# Reading a nanobody interface on an Mth938-like protein

A helical glutamine stands out on the target, an Mth938-like domain-containing protein from Alphaproteobacteria: the starting nanobody reaches it with all three of its binding loops, or CDRs. The structures and outcomes described here come from a structural model and are plausible but untested predictions.

Target sequence: MSDDQLHLPGQYAIDSYGNGGFRFADMSHKGSLLILPAAMSNWPVKDGDELIETQFTKIIEQADSIDILVLGMGDKMYIPPKPIRQMCKQAGIVIEFMSTSNAVRTYNVLLDEQRRIAAALIAIE

Starting nanobody: DVQLQASGGGSVQAGGSLRLSCVASQNLGNNYGVGWYRQVPGSQRERVALIVWSIILYAGSVEGRFTISRDNAKNSIYLQMNNLKPEDSAVYYCRAQNGESYWGQGTQVTVSS

Structure prediction before any mutation:
Amino acid sequence: MSDDQLHLPGQYAIDSYGNGGFRFADMSHKGSLLILPAAMSNWPVKDGDELIETQFTKIIEQADSIDILVLGMGDKMYIPPKPIRQMCKQAGIVIEFMSTSNAVRTYNVLLDEQRRIAAALIAIE
Amino acid sequence: DVQLQASGGGSVQAGGSLRLSCVASQNLGNNYGVGWYRQVPGSQRERVALIVWSIILYAGSVEGRFTISRDNAKNSIYLQMNNLKPEDSAVYYCRAQNGESYWGQGTQVTVSS
């Protein structure tokens, strides 16, 4: 089943993660997850060590609505490449990168605090 | 601290063109995102065009008609506005940011029918 067409209006708390996916809003999504101010959708990114600028275009498009990007790097700690860190800084977005498990917890807390957030979460097993 | 000086606004008939310029007080290099915003009285300031690192973005209402560019050697940011419409009338502001955000003073663009 392809989740490439996932589009869920709004931002919902993430109930669980693992087995290559995430659960939220009484739904299951296989693959990485992109959470924008207006919608949650598939993020076609598999590894944190292969990040490139074009994978962040939708985030930059909404940068005036985003203060913080929570970036879940998977189960390994990689530092996002300089181009990614500079794109976010130049768009006025504070990037917070961490393991996906920590990113889920952080996203849920910031969502509950009604912060202006986006999240990009690499799926883990 | 970066100071920005915007110019090039004016009055033009619908279908005409204008080129806005924005000169920075110091070399911005590739470390600053740069953009143009516009505001009509009573409304929020709206982003028109943005350059961040290697990505260039436009508001849907201006795509295909406006072109943002930068010349780092001249510390300048430009907005070429073609096929202008009355709804493009606004005060236009340039912006530079790299964590902190700096704004130029506005330059008025008025497009008559």

That glutamine is the target's Gln90. Numbering runs sequentially along each chain, without an antibody scheme. Every mutation is in the nanobody, and each variant is built on and compared with the best design so far.

## Y32N and S54G

Tyr32 in CDR1 grazes target Gln90, and Ser54 in CDR2 grazes target Glu53. Would Y32N with S54G be predicted to mature affinity?

Result: No, predicted affinity erodes, and the model finds no reliable pose. Losing a ring and adding a flexible glycine may loosen the loops, but the two effects cannot be separated.

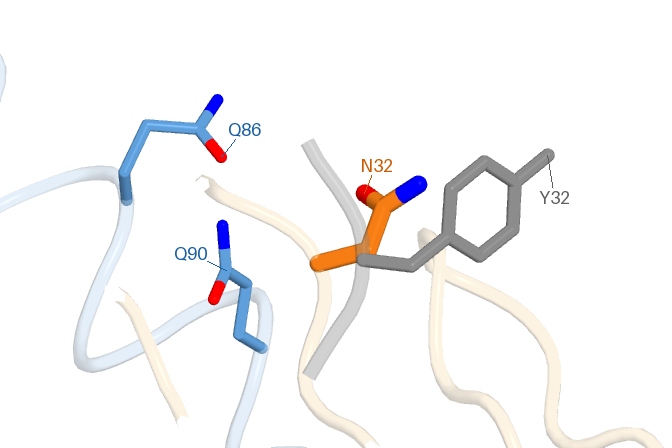
Y32N overlaid on the earlier pose near Gln86 and Gln90, with the old side chain gray, the new one orange and target residues blue. Dashes in these pictures mark polar contacts in a single prediction; the text counts only contacts that most of the models share.

## S54V

Ser54 lies at the edge of target Glu53. Does predicted binding rise after S54V?

Result: No, it falls, and the pose becomes uncertain. Valine lacks serine's hydroxyl and probably makes a poorer neighbour for a carboxylate.

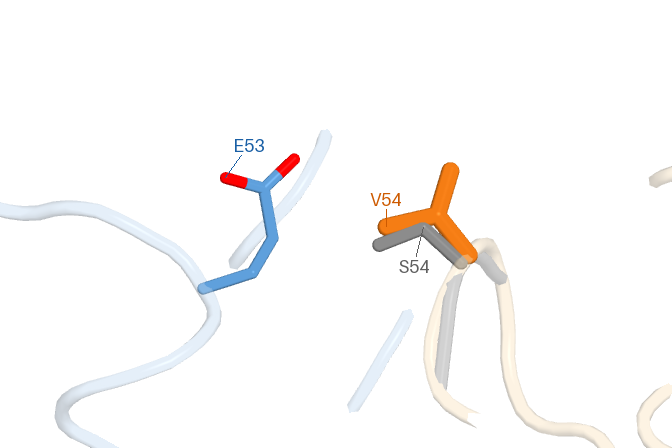
S54V beside target Glu53.

## Q97W

Gln97 in CDR3 hydrogen-bonds to the backbone of target Gln90 and rests against that residue and Ala91. Is Q97W expected to harm or help the complex?

Result: It is predicted to harm, leaving no dependable pose. The bulky indole probably cannot reproduce the amide's hydrogen bond.

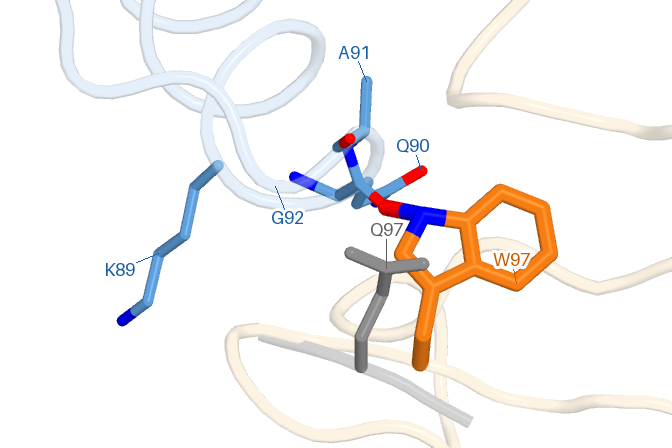
Q97W with target Lys89, Gln90, Ala91 and Gly92.

## R95I

Arg95 in CDR3 forms a salt bridge with target Asp64. Is R95I favourable or unfavourable for modelled binding?

Result: Favourable, and R95I is carried forward. Ile95 makes no lasting target contact, but framework Tyr37 now packs against Asp64. Removing the long arginine may let the tyrosine settle closer, outweighing the lost salt bridge.

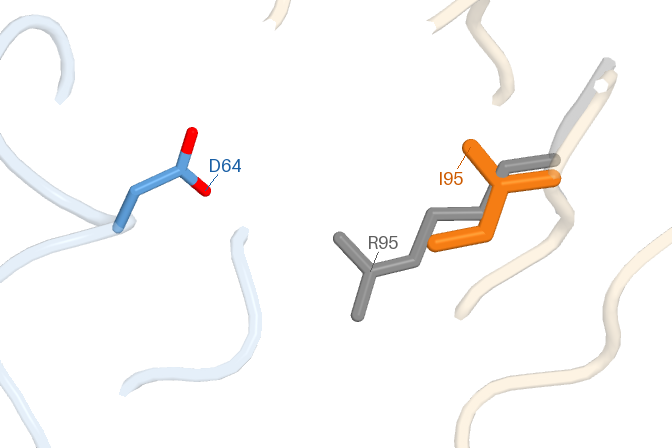
R95I near target Asp64.

## N31L and G33R

In CDR1, Asn31 now only brushes target Gln86 and Gln90, while the Gly33 backbone hydrogen-bonds to Gln90. How does N31L with G33R rate in the model: helps, hurts or neutral?

Result: It hurts badly, and no trustworthy pose emerges. Arginine may crowd a close backbone approach, though Leu31 could also contribute.

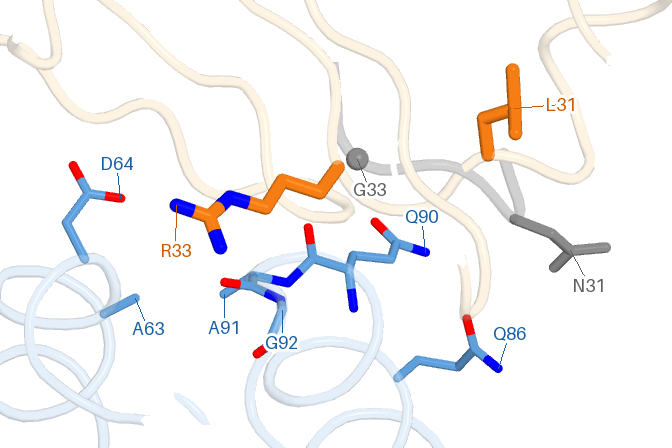
G33R and N31L overlaid on the earlier pose, with target Asp64, Gln86 and Gln90.

## I51L and L57F

In CDR2, Ile51 has slight contact with target Gln90, and Leu57 lies against target Ile60 and Glu61. Would I51L with L57F count as affinity-maturing in the model?

Result: No, predicted affinity drops sharply and the pose is unresolved. The ring may be too large here, or Leu51 may disturb the loop's support.

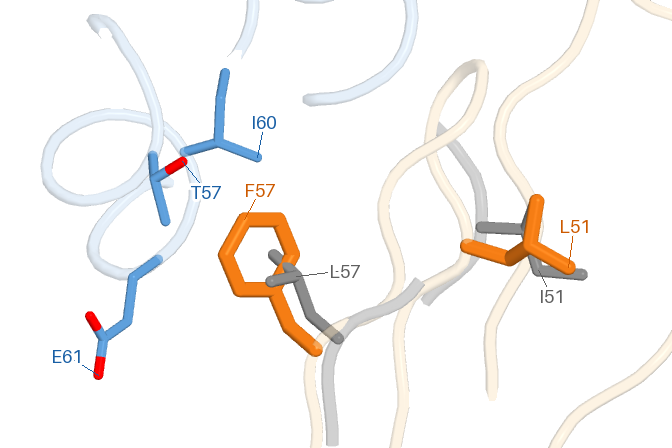
L57F and I51L with target Thr57, Ile60 and Glu61.

## W53Q and G99Q

Trp53 in CDR2 covers target Pro83, Gln86 and Met87, and its backbone bonds to Gln90. Gly99 in CDR3 pairs backbone to backbone with target Lys89. Does computed binding rise after W53Q and G99Q?

Result: No, it falls, with no convincing pose. Losing the broad indole surface is a plausible cause, but so is restricting the backbone at position 99.

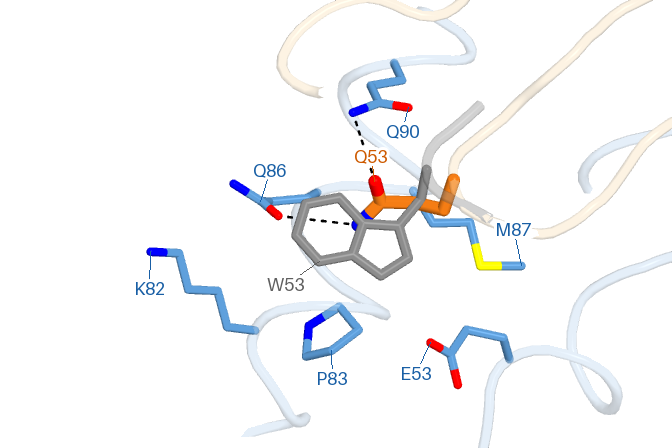
W53Q with target Pro83, Gln86, Met87 and Gln90.

## V52A and L57V

Val52 in CDR2 sits against target Gln90 and Ala91, and Leu57 against target Ile60 and Glu61. Is V52A with L57V predicted to be harmful or helpful?

Result: Very helpful, and both mutations are kept. Ala52 meets target Met87 and Gln90, while Val57 retains leucine's partners. Nanobody Leu50 gains contact with target Ala91 and Ser54 hydrogen-bonds to target Glu53, although Gly99 loses its bond to Lys89. Smaller side chains may let CDR2 seat more closely, but the credit belongs to the pair.

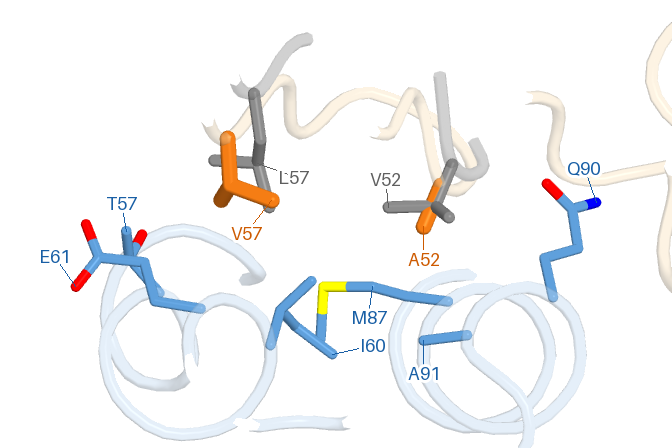
V52A and L57V with target Ile60, Glu61, Met87, Gln90 and Ala91.

## G33K and W53F

Gly33 now just skims target Gln90. Trp53 contacts target Glu53, Pro83, Gln86 and Met87, and bonds to Gln90 through its backbone. Is G33K with W53F favourable or unfavourable for predicted binding?

Result: Strongly unfavourable, with no credible pose. Lysine may need more room than is available, and phenylalanine may cover too little of the target.

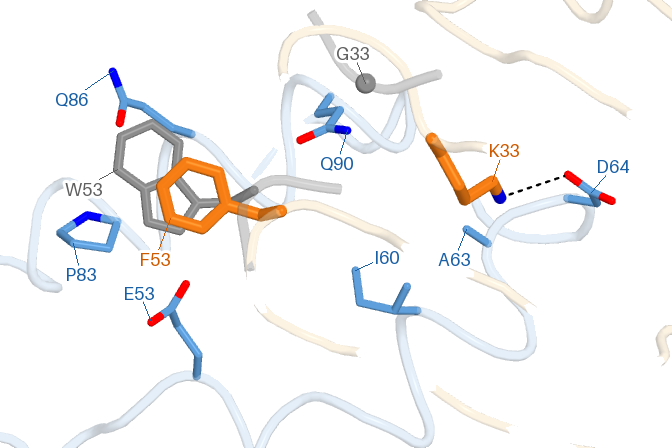
W53F and G33K with target Glu53, Pro83, Gln86 and Gln90.

## S54K and V57F

Ser54 hydrogen-bonds to target Glu53, and Val57 rests on target Ile60 and Glu61. Does the model rate S54K with V57F as helping, hurting or neutral?

Result: It hurts greatly. Lys54 finds no stable partner despite the nearby negative charge. Phe57 adds contact with target Thr57, but nanobody Gln97 loses its bond to the Gln90 backbone. The ring may wedge the partners apart, though the loss of serine could matter as much.

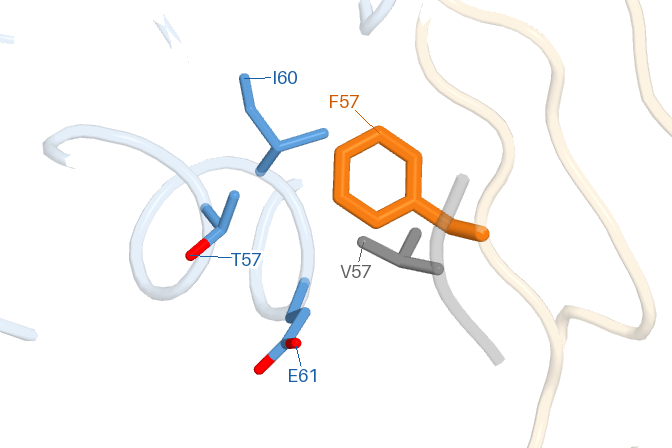
V57F with target Thr57, Ile60 and Glu61.

## L50D

Leu50 in CDR2 packs against target Ala91. Would L50D be expected to mature affinity?

Result: No, predicted affinity erodes severely and the model cannot settle on a pose. Burying a carboxylate against alanine's methyl group probably costs hydration without offering a polar partner.

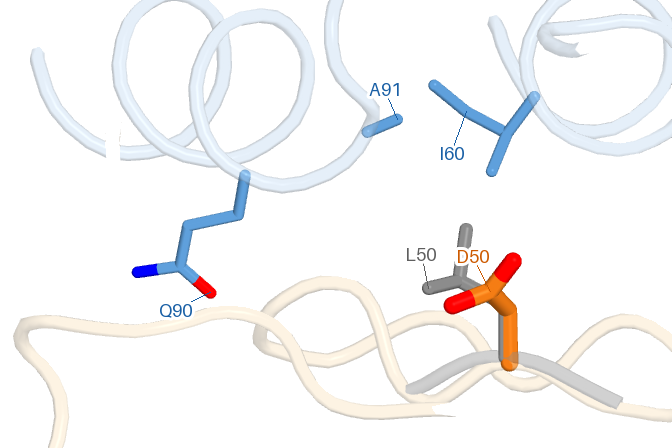
L50D overlaid on the earlier pose, with target Ile60, Gln90 and Ala91.

## Y32L

Tyr32 makes only glancing contact with target Gln90. Does modelled binding rise after Y32L?

Result: No, it falls. Leu32 touches Gln90 just as lightly, so the contacts do not explain the decline.

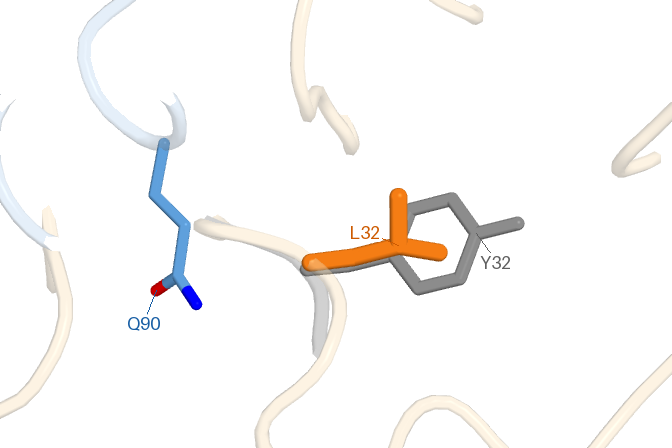
Y32L near target Gln90.

## N31S and V57S

Asn31 brushes target Gln86 and Gln90, while Val57 leans on target Ile60 and Glu61. Is N31S with V57S harmful or helpful to the predicted complex?

Result: Very harmful, leaving the pose in doubt. Serine at position 57 probably offers Ile60 too little nonpolar surface, although Ser31 cannot be ruled out.

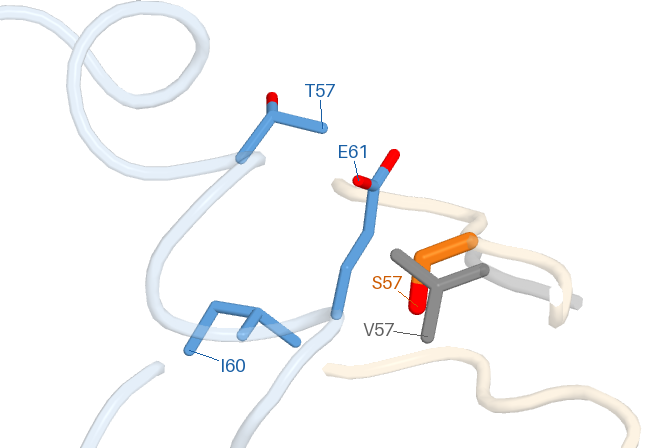
V57S with target Thr57, Ile60 and Glu61.

## I55L

Ile55 in CDR2 nestles among target Glu53, Thr54, Ile60 and Met87. Is I55L favourable or unfavourable for computed binding?

Result: Favourable, and I55L is retained. Leu55 still packs against target Thr54, Ile60 and Met87, and the backbones of both Leu55 and Ser54 now hydrogen-bond to Glu53. Moving the branch point away from the backbone may free the loop to form these bonds.

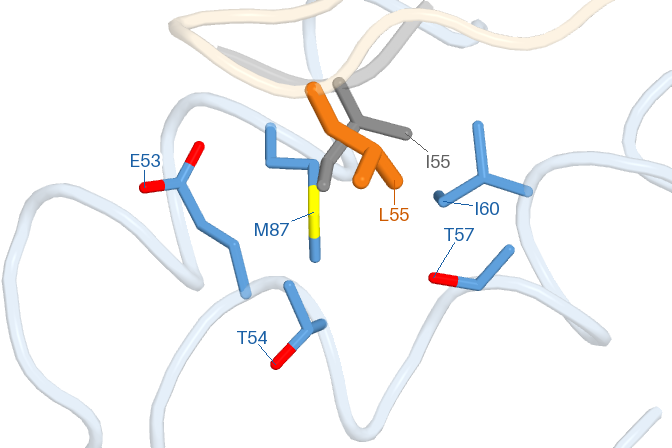
I55L with target Glu53, Thr54, Ile60 and Met87.

## N31D

Asn31 lies at the fringe of target Gln86 and Gln90. How does N31D rate in the prediction: helps, hurts or neutral?

Result: Neutral, so Asn31 stays. Asp31 makes the same faint contacts, suggesting that this peripheral position tolerates a similarly shaped, charged side chain.

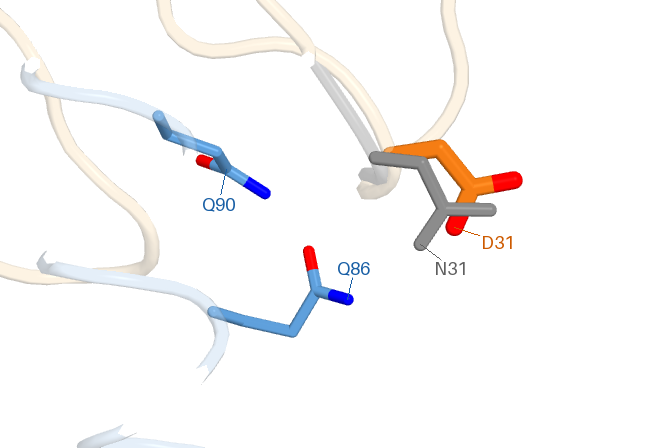
N31D near target Gln86 and Gln90.

## Y32W

Tyr32 still only grazes target Gln90. Would Y32W be an affinity-maturing change in the model?

Result: No, predicted affinity erodes. Trp32 gains no real contact, and nanobody Ser54 loses its backbone bond to target Glu53. Since leucine also fares worse here, tyrosine may be the best of the three at supporting the loops.

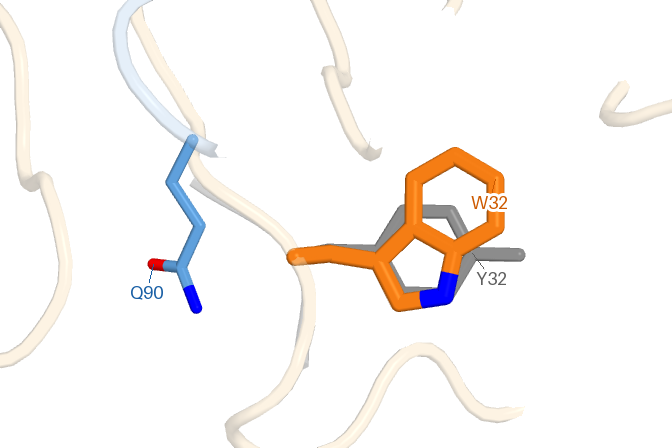
Y32W near target Gln90.

## L55V

Leu55 packs against target Thr54, Ile60 and Met87, with a backbone bond to Glu53. Does predicted binding rise after L55V?

Result: No, it falls. Val55 reaches only Met87, and positions 54 and 55 both lose their backbone bonds to Glu53. A new contact between nanobody Ala52 and target Ala91 does not compensate. Valine branches next to the backbone, like isoleucine, and also seems too short.

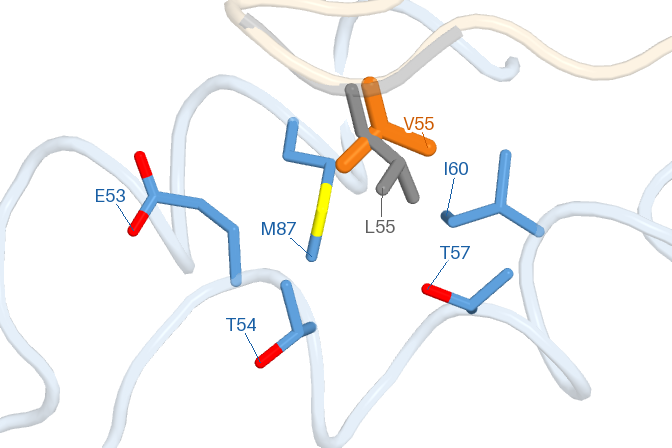
L55V with target Glu53, Thr54, Ile60 and Met87.

## The resulting design

The best design overall carries V52A, I55L, L57V and R95I. It is predicted to bind far better than the starting nanobody, with a confidently modelled interface.

Final sequence: DVQLQASGGGSVQAGGSLRLSCVASQNLGNNYGVGWYRQVPGSQRERVALIAWSLIVYAGSVEGRFTISRDNAKNSIYLQMNNLKPEDSAVYYCIAQNGESYWGQGTQVTVSS

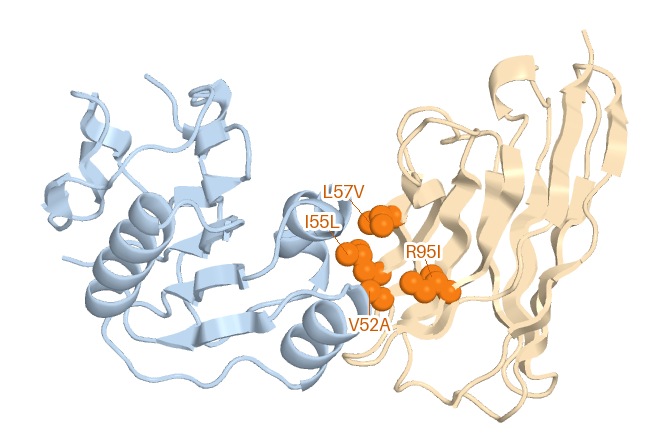
The final complex, with the target pale blue, the nanobody pale orange and the mutated side chains as orange spheres.

## What this target wants

The predictions favour a binder that surrounds target Gln90 with hydrogen bonds, from the backbones of Asn30, Gly33 and Trp53 and from the side chain of Gln97. At the edge of the site, framework Tyr37 engages target Asp64, and Arg47 bonds to the backbone of target Ile60 and Glu61. Isoleucine at position 95 is preferred to the salt-bridging arginine.

CDR2 carries most of the packing, and its side chains appear to need careful sizing. The model favours nonpolar Leu50 against target Ala91, small Ala52 together with compact Val57, and broad Trp53 over target Pro83, Gln86 and Met87. Ser54 supplies a hydroxyl for target Glu53, while Leu55 reaches target Thr54, Ile60 and Met87 and adds a backbone bond to Glu53.

The predictions argue against aspartate at 50, valine at 54 or 55, tryptophan at 97, and leucine or tryptophan in place of Tyr32. Long basic residues at 33, replacements for Trp53, and phenylalanine or serine at 57 also look risky, although each appears only alongside another mutation.